# Mutating a minibinder against dynein light chain Tctex-type 3

The target is dynein light chain Tctex-type 3, a small subunit of the cytoplasmic dynein motor.

Target sequence: MEEYHRHCDEVGFNADEAHNIVKECVDGVLGGEDYNQNNINQWTASIVEQSLTHLVKLGKAYKYIVTCAVVQRSAYGFHTASSCFWDTTSDGTCTVRWENRTMNCIVNVFAIAIVL

The binder is a 73-residue miniprotein.

Starting sequence: EKFDDSDVSFNFRLKDAKFNPRELEKVREIARSEFEQFERQGYYIASIVVYRRNGDGRYDLDININLFKREEQ

Predicted starting complex, target first:
Amino acid sequence: MEEYHRHCDEVGFNADEAHNIVKECVDGVLGGEDYNQNNINQWTASIVEQSLTHLVKLGKAYKYIVTCAVVQRSAYGFHTASSCFWDTTSDGTCTVRWENRTMNCIVNVFAIAIVL
Amino acid sequence: EKFDDSDVSFNFRLKDAKFNPRELEKVREIARSEFEQFERQGYYIASIVVYRRNGDGRYDLDININLFKREEQ
């Protein structure tokens, strides 16, 4: 039995792998924190930087765009639908949604295949 | 300067800044799409901070956007 089940090098962008990378980054930055408007800029920058660093280390033939929003949970709520329309056959996308009692975090990864 | 009650921090980051013009158009469309969903819910842009780095012939582009929810009058 081969030791890898979902090998995106053969079929393209591995969204599950990217999801796990981003989730770990978000957990590391926001875990145990409550919403604080003085920190959200630092938090989003940290999440994006760490996510990009780990994605690039995969050594895949992609350029990455990462977006991160941290939004306070409130009585009037914030409703998000994925508004990503990036959908090509060679490119990939991944959305990570995270929340706790006081805030939501939404991270999108857009992978652009490097064409030779 | 401090803005009252920034409700959302949105960070938009590119790795490998040798993006061609077509790829940069895609970047602009992503940013527009993300902003429009906030604007539809009553947010507006309070500030935009743009960073550019050069590392060994490559550039990172980092855009930080702060959004406030429009207060009812």

The site centres on an exposed target strand running from K63 to Q72, which pairs with the binder's first strand. On one side lies a target helix bearing N41, T44, V48, E49 and L52. On the other, the binder's helix lies across a surface that includes target F78, W86 and F110.

Every structure here is computed, and every change in binding is a model's assessment of the interface, not a measurement. Mutations are always in the binder, and each mutant is compared with the incumbent, the best design so far.

## 1. F12->M

Predicted affinity rises, and the mutant becomes the incumbent. In the binder's first strand, M12 rests on target I65 and T67 just as the phenylalanine did, while binder I30 gains contact with I65. A flexible, unbranched side chain may let strand and helix close together around that isoleucine.

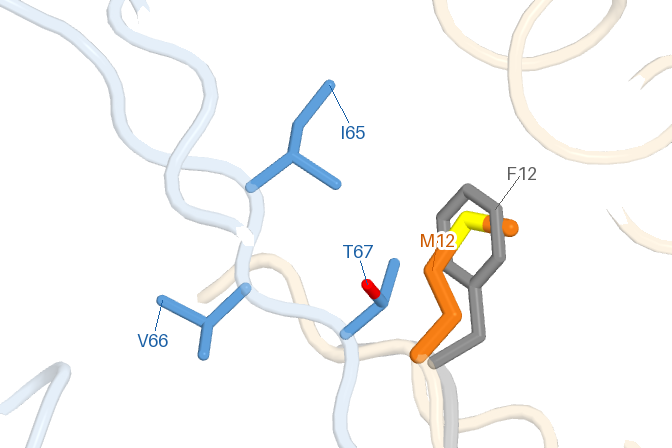
F12->M beside target I65, V66 and T67, with the old side chain gray, the new one orange and target residues blue. The close-ups each come from a single predicted structure, whose polar contacts are dashed; the description keeps to bonds found in a majority of the models.

## 2. L14->R

The modelled interaction gets much weaker. Binder L14, further along the strand, lies against target I65, whereas arginine only grazes L52, Y64 and I65. A charged group is probably a poor substitute for leucine at this greasy spot.

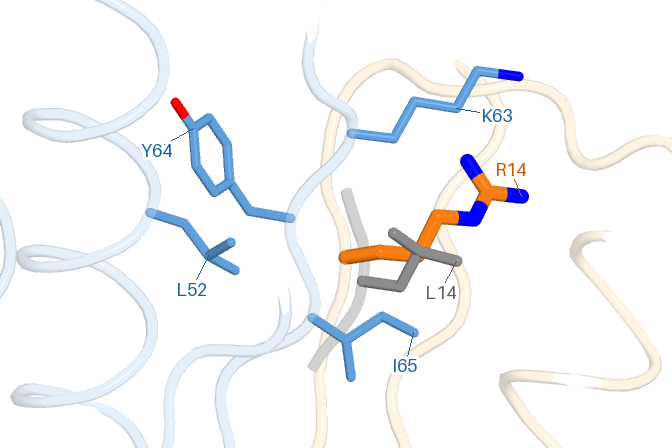
L14->R with target L52, K63, Y64 and I65.

## 3. L14->I, Y43->E

This mutant underperforms badly in silico, and the model cannot place it reliably. In the incumbent, binder L14 covers target I65 and the loop residue Y43 meets target F78. Branching closer to the backbone could spoil the first contact, and a carboxylate the second, but the two effects cannot be separated.

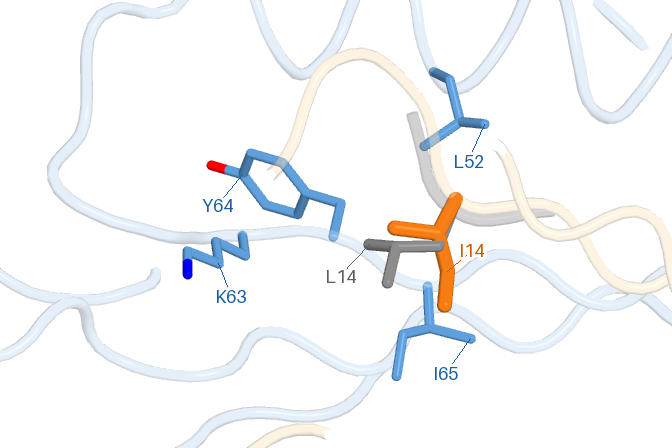
L14->I with target L52, K63, Y64 and I65.

## 4. D5->N, M12->Y

The pair is inferior by the score. Binder N5 still touches target Q37 but lacks the aspartate's hydrogen bond. Y12 keeps target T67 and lets go of I65, and binder S9 loses its backbone pairing with target V70. The rigid, polar ring may unsettle the strand, though D5->N could share the blame.

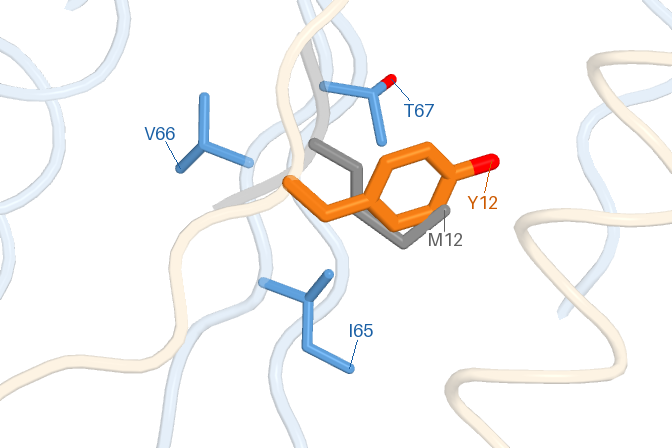
M12->Y with target I65, V66 and T67.

## 5. R13->K, L14->M, E23->F, K26->F

Predicted affinity holds about level, so the incumbent stays. Binder K13 preserves the salt bridge to target E49, and M14 still covers target I65. In the binder helix, the phenylalanines give up salt bridges to target K63 and D91, but F26 reaches target W86 and binder R22 takes over D91. Gains and losses may cancel.

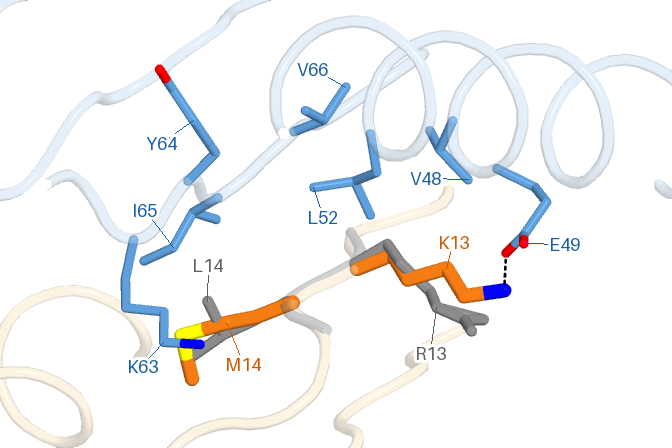
R13->K and L14->M with target V48, E49, L52 and I65.

## 6. V8->F

Predicted affinity falls sharply, with no trustworthy bound structure. Binder V8 sits against target V71 near one end of the paired strands. A phenyl ring is probably too large to fit there while the backbones stay together.

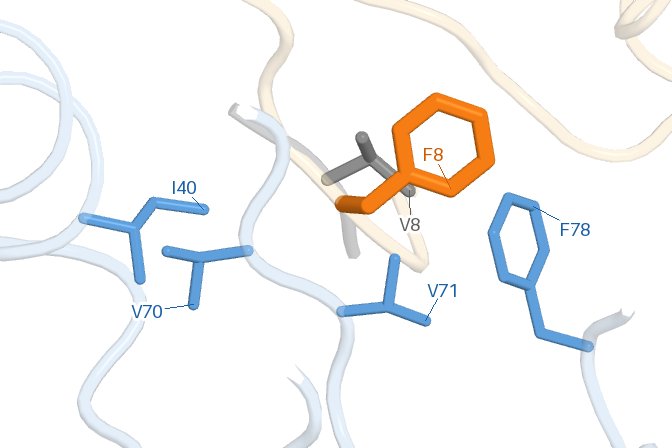
V8->F with target I40, V70, V71 and F78.

## 7. M12->V

The mutant underperforms in silico. Binder V12 touches target T67 but no longer I65, the same contact that tyrosine lost. Valine generally suits strands, yet it seems too short to span both residues as methionine does.

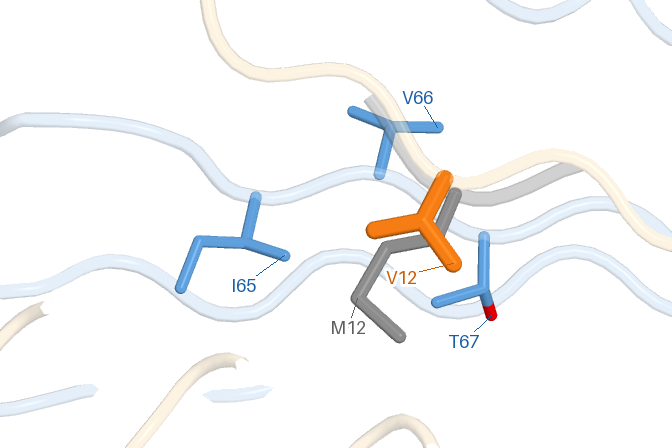
M12->V with target I65, V66 and T67.

## 8. R22->K, E23->H, E29->R, I30->M

These helix mutations are far inferior by the score and leave the binder's placement uncertain. In the incumbent, binder R22 and E29 make no lasting target contact, E23 forms a salt bridge with target K63, and I30 nestles against target I65 and F110. Because E23->F was tolerated in mutant 5, losing the bridge seems an incomplete explanation. Disturbed packing at position 30 is plausible but not isolated.

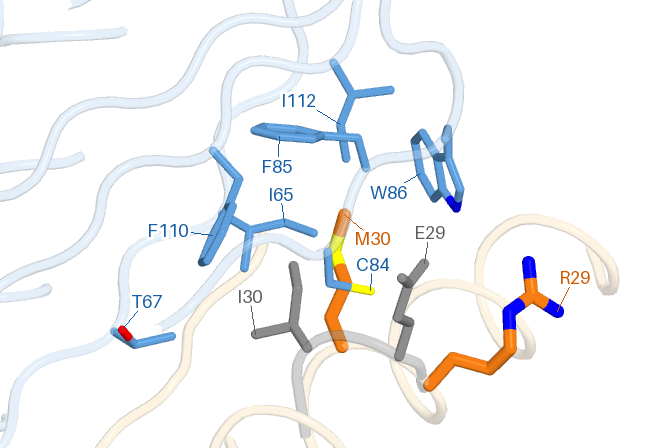
I30->M and E29->R with target I65, W86, F110 and I112.

## 9. V8->K, L14->M

The modelled interaction weakens greatly, and no dependable complex emerges. Methionine at binder position 14 kept its contact with target I65 in mutant 5, so suspicion falls on K8, which would put a long, charged side chain against nonpolar target V71.

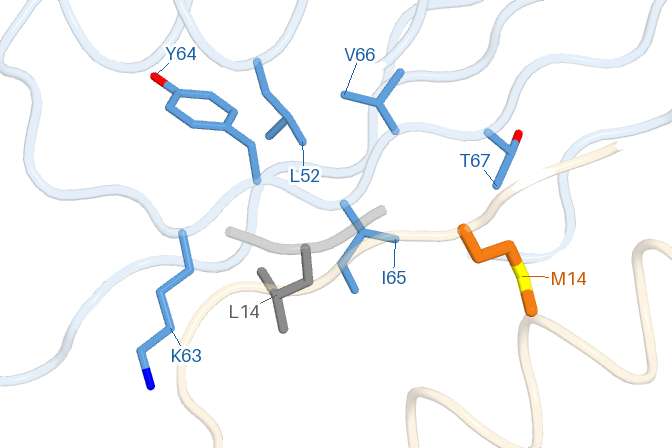
L14->M, laid onto the earlier design's pose, with target L52, Y64 and I65.

## 10. R13->V, L14->F, Y43->M

Predicted affinity drops steeply, and the model finds no convincing way to seat the binder. Valine cannot reproduce the salt bridge from binder R13 to target E49. Phenylalanine adds bulk beside target I65, and methionine removes the ring that meets target F78. Any of these could contribute.

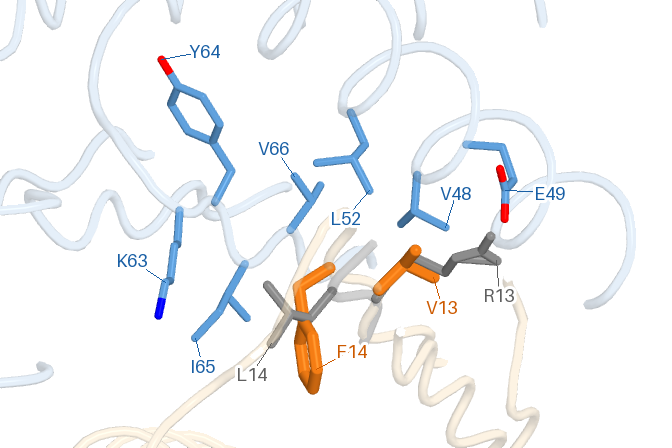
R13->V and L14->F with target V48, E49, L52 and I65.

## 11. N11->A, K69->H, E71->Q

The mutant ties with the incumbent in silico and is not kept. Binder A11 retains the contacts with target T44 and V48 and the backbone pairing with C68, suggesting that the asparagine's amide is dispensable. In the binder's third strand, H69 newly meets target Y76 and Q71 brushes it, without net benefit.

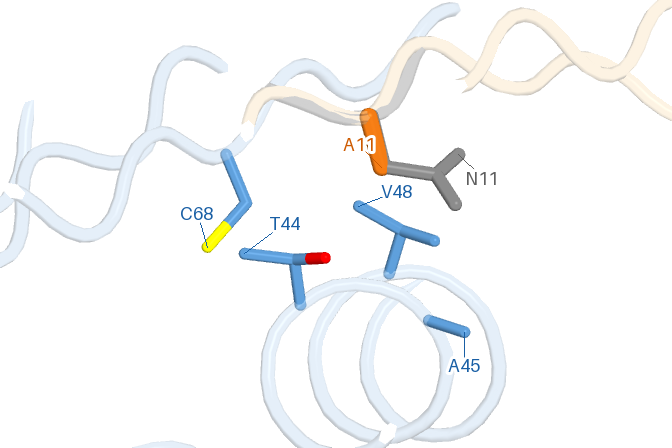
N11->A with target T44, A45, V48 and C68.

## 12. N11->W, Y43->F, G55->D

The modelled interaction gets weaker. Binder W11 keeps its pairing with target C68 but leaves V48, lying instead along target N41, T44 and A45 and hydrogen bonding to the N41 backbone. Binder F43 still meets target F78, and D55 stays clear of the target. The indole may crowd the target helix, although a cost from the other mutations is possible.

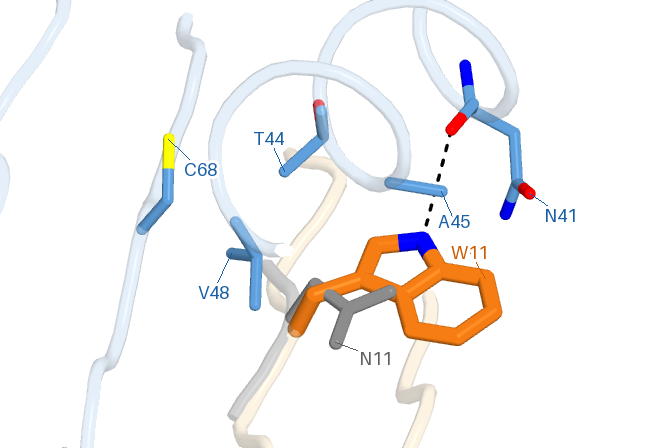
N11->W with target N41, T44, A45, V48 and C68.

## 13. V8->L, R13->W, K69->Y

This combination is heavily inferior by the score. Binder L8 touches target F78 as well as V71, and Y69 makes no stable target contact. Binder W13 covers target V48, E49 and L52 but cannot form the salt bridge. The added packing does not compensate, and both the lost charge and the bulk at position 8 are likely causes.

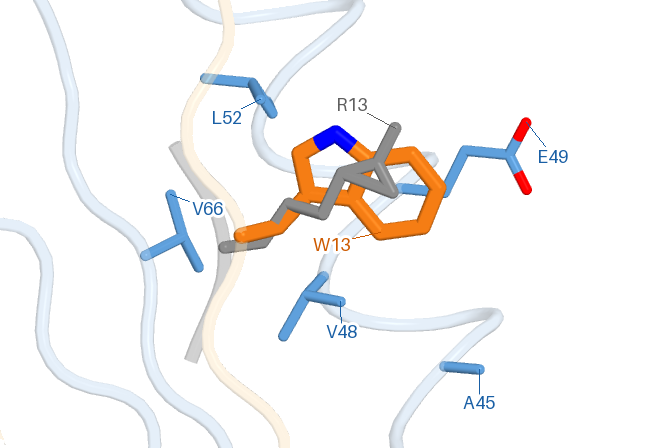
R13->W with target A45, V48, E49, L52 and V66.

## 14. D7->R, V8->A

The mutant outperforms the incumbent in silico and replaces it. Binder R7 keeps the backbone pairing with target Q72 and adds side-chain contact with Q37, while binder D5 loses its hydrogen bond to that glutamine. A8 still reaches target V71. A smaller residue easing the fit would agree with the poor results for F, K and L there, but the arginine may matter too.

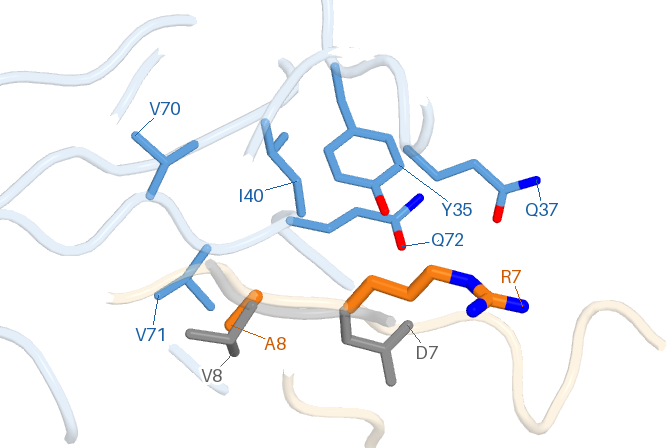
D7->R and V8->A with target Y35, Q37, V71 and Q72.

## 15. Q41->N

Predicted affinity is essentially unchanged, and the mutation is not adopted. The shorter amide in the binder helix still lies on target F78. Elsewhere, the backbone of binder R7 switches its hydrogen bond from target Q72 to Y35, apparently an even trade.

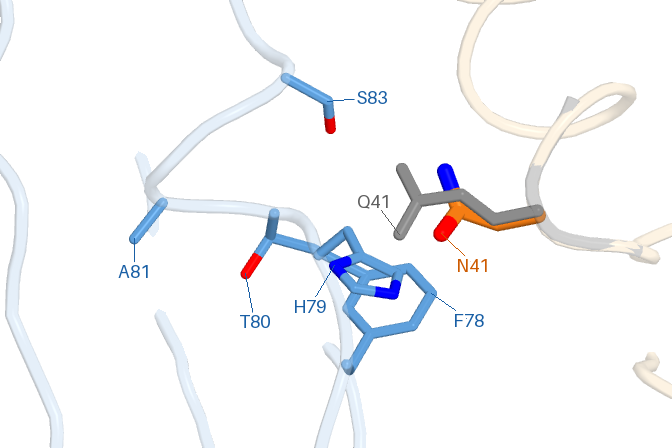
Q41->N with target F78, H79, T80 and A81.

## 16. R13->K, Q37->A, Q41->N, I65->V

Superior by the score, this mutant takes over with all four mutations. Binder K13 keeps the salt bridge to target E49 and also packs against it. Binder A37 meets target T80 and A81, where glutamine only skimmed C84 and F85, and binder N41 now hydrogen bonds to the backbone of target H79. Binder V65, like the isoleucine before it, hardly reaches the target.

Q41->N alone was neutral, as was the earlier set containing R13->K. Shorter side chains at binder positions 37 and 41 may together let the helix settle against the target loop.

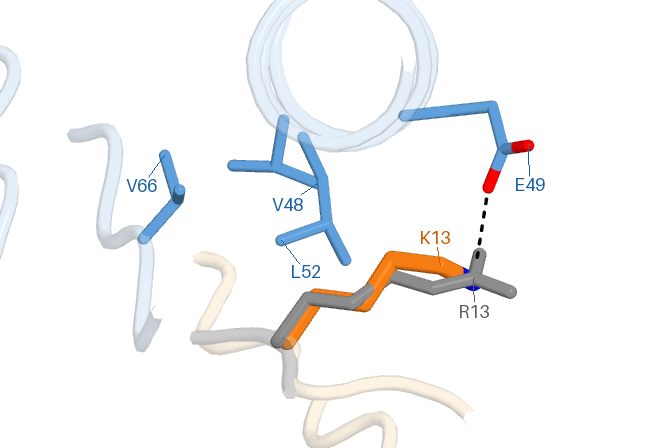
R13->K with target V48, E49, L52 and V66.

## 17. S9->A, F10->L, A46->E

The modelled interaction gets stronger, making this the incumbent. Binder A9 gives up serine's hydrogen bonds to target N41 and T44, but keeps contact with target I40 and N41 and the backbone pairing with V70. L10 touches target T67 more lightly than phenylalanine did, and binder E46 makes no persistent target contact.

Binder E34 now hydrogen bonds to target T67, and binder E29 reaches target W86. Removing the ring may make room for the helix, though no single mutation can be credited.

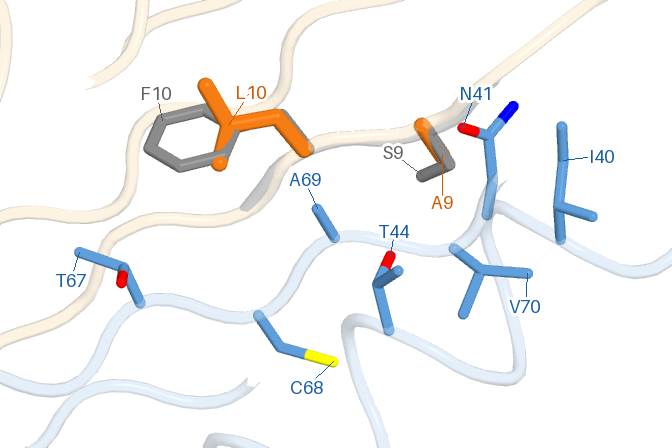
S9->A and F10->L with target I40, N41, T44, T67 and V70.

## 18. K18->L, K69->E

Predicted affinity falls a long way, and the bound arrangement becomes unreliable. In the incumbent, the binder loop residue K18 hydrogen bonds to target K63 through its backbone, which leucine could also do, and binder K69 has no regular target contact. The contacts do not explain this result.

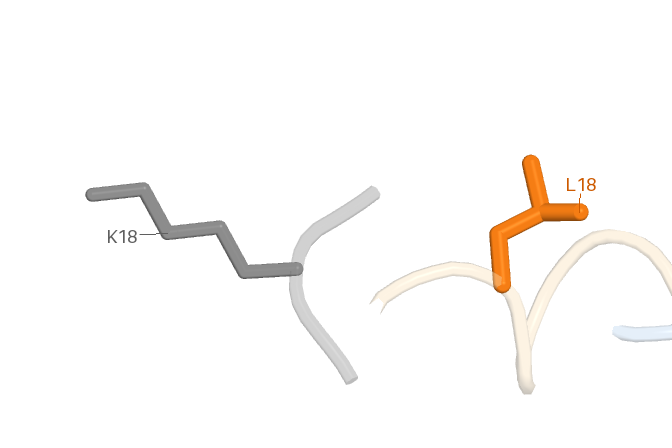
K18->L laid onto the earlier design's pose, with no target residue close enough to be drawn.

## The resulting design

Mutant 17 is the best overall, with a confidently modelled interface and a predicted affinity far above that of the start. It carries D7->R, V8->A, S9->A, F10->L, F12->M, R13->K, Q37->A, Q41->N, A46->E and I65->V.

Final sequence: EKFDDSRAALNMKLKDAKFNPRELEKVREIARSEFEAFERNGYYIESIVVYRRNGDGRYDLDINVNLFKREEQ

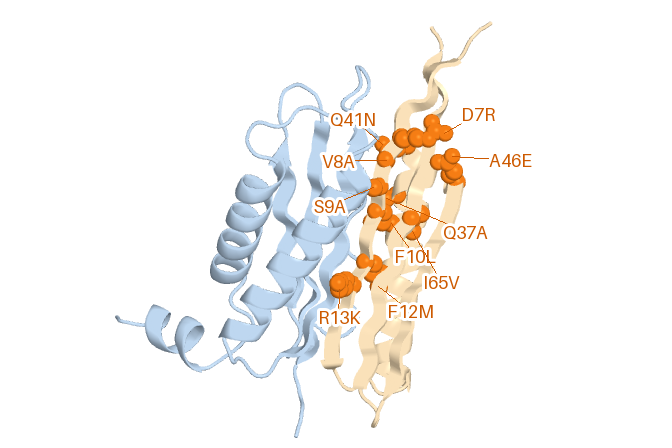
The final complex, with the target pale blue, the binder pale orange and side chains that differ from the start as orange spheres.

## What this target wants

The predictions favor a binder strand whose positions 9, 11 and 13 pair through the backbone with target V70, C68 and V66. Small side chains suit positions 8, 9 and 11, against target V71 and the target helix. Position 13 does best with lysine or arginine, which can lie across target V48 and L52 and form a salt bridge with E49.

Target I65 is the hydrophobic centre, surrounded by binder M12, L14, F19, V27 and I30. Methionine is the best residue tried at 12, and leucine is the safest at 14, with methionine apparently tolerated. In the favored design, binder E34 hydrogen bonds to target T67 and N108, binder F38, N41 and Y43 gather around target F78, and a short side chain at 37 accompanies them.

The predictions argue against bulk or charge at binder position 8, arginine at 14, and residues at 12 that lose touch with target I65. With less certainty, since these come only in combinations, they also disfavor tryptophan at 11, losing the positive charge at 13, and nonaromatic residues at 43.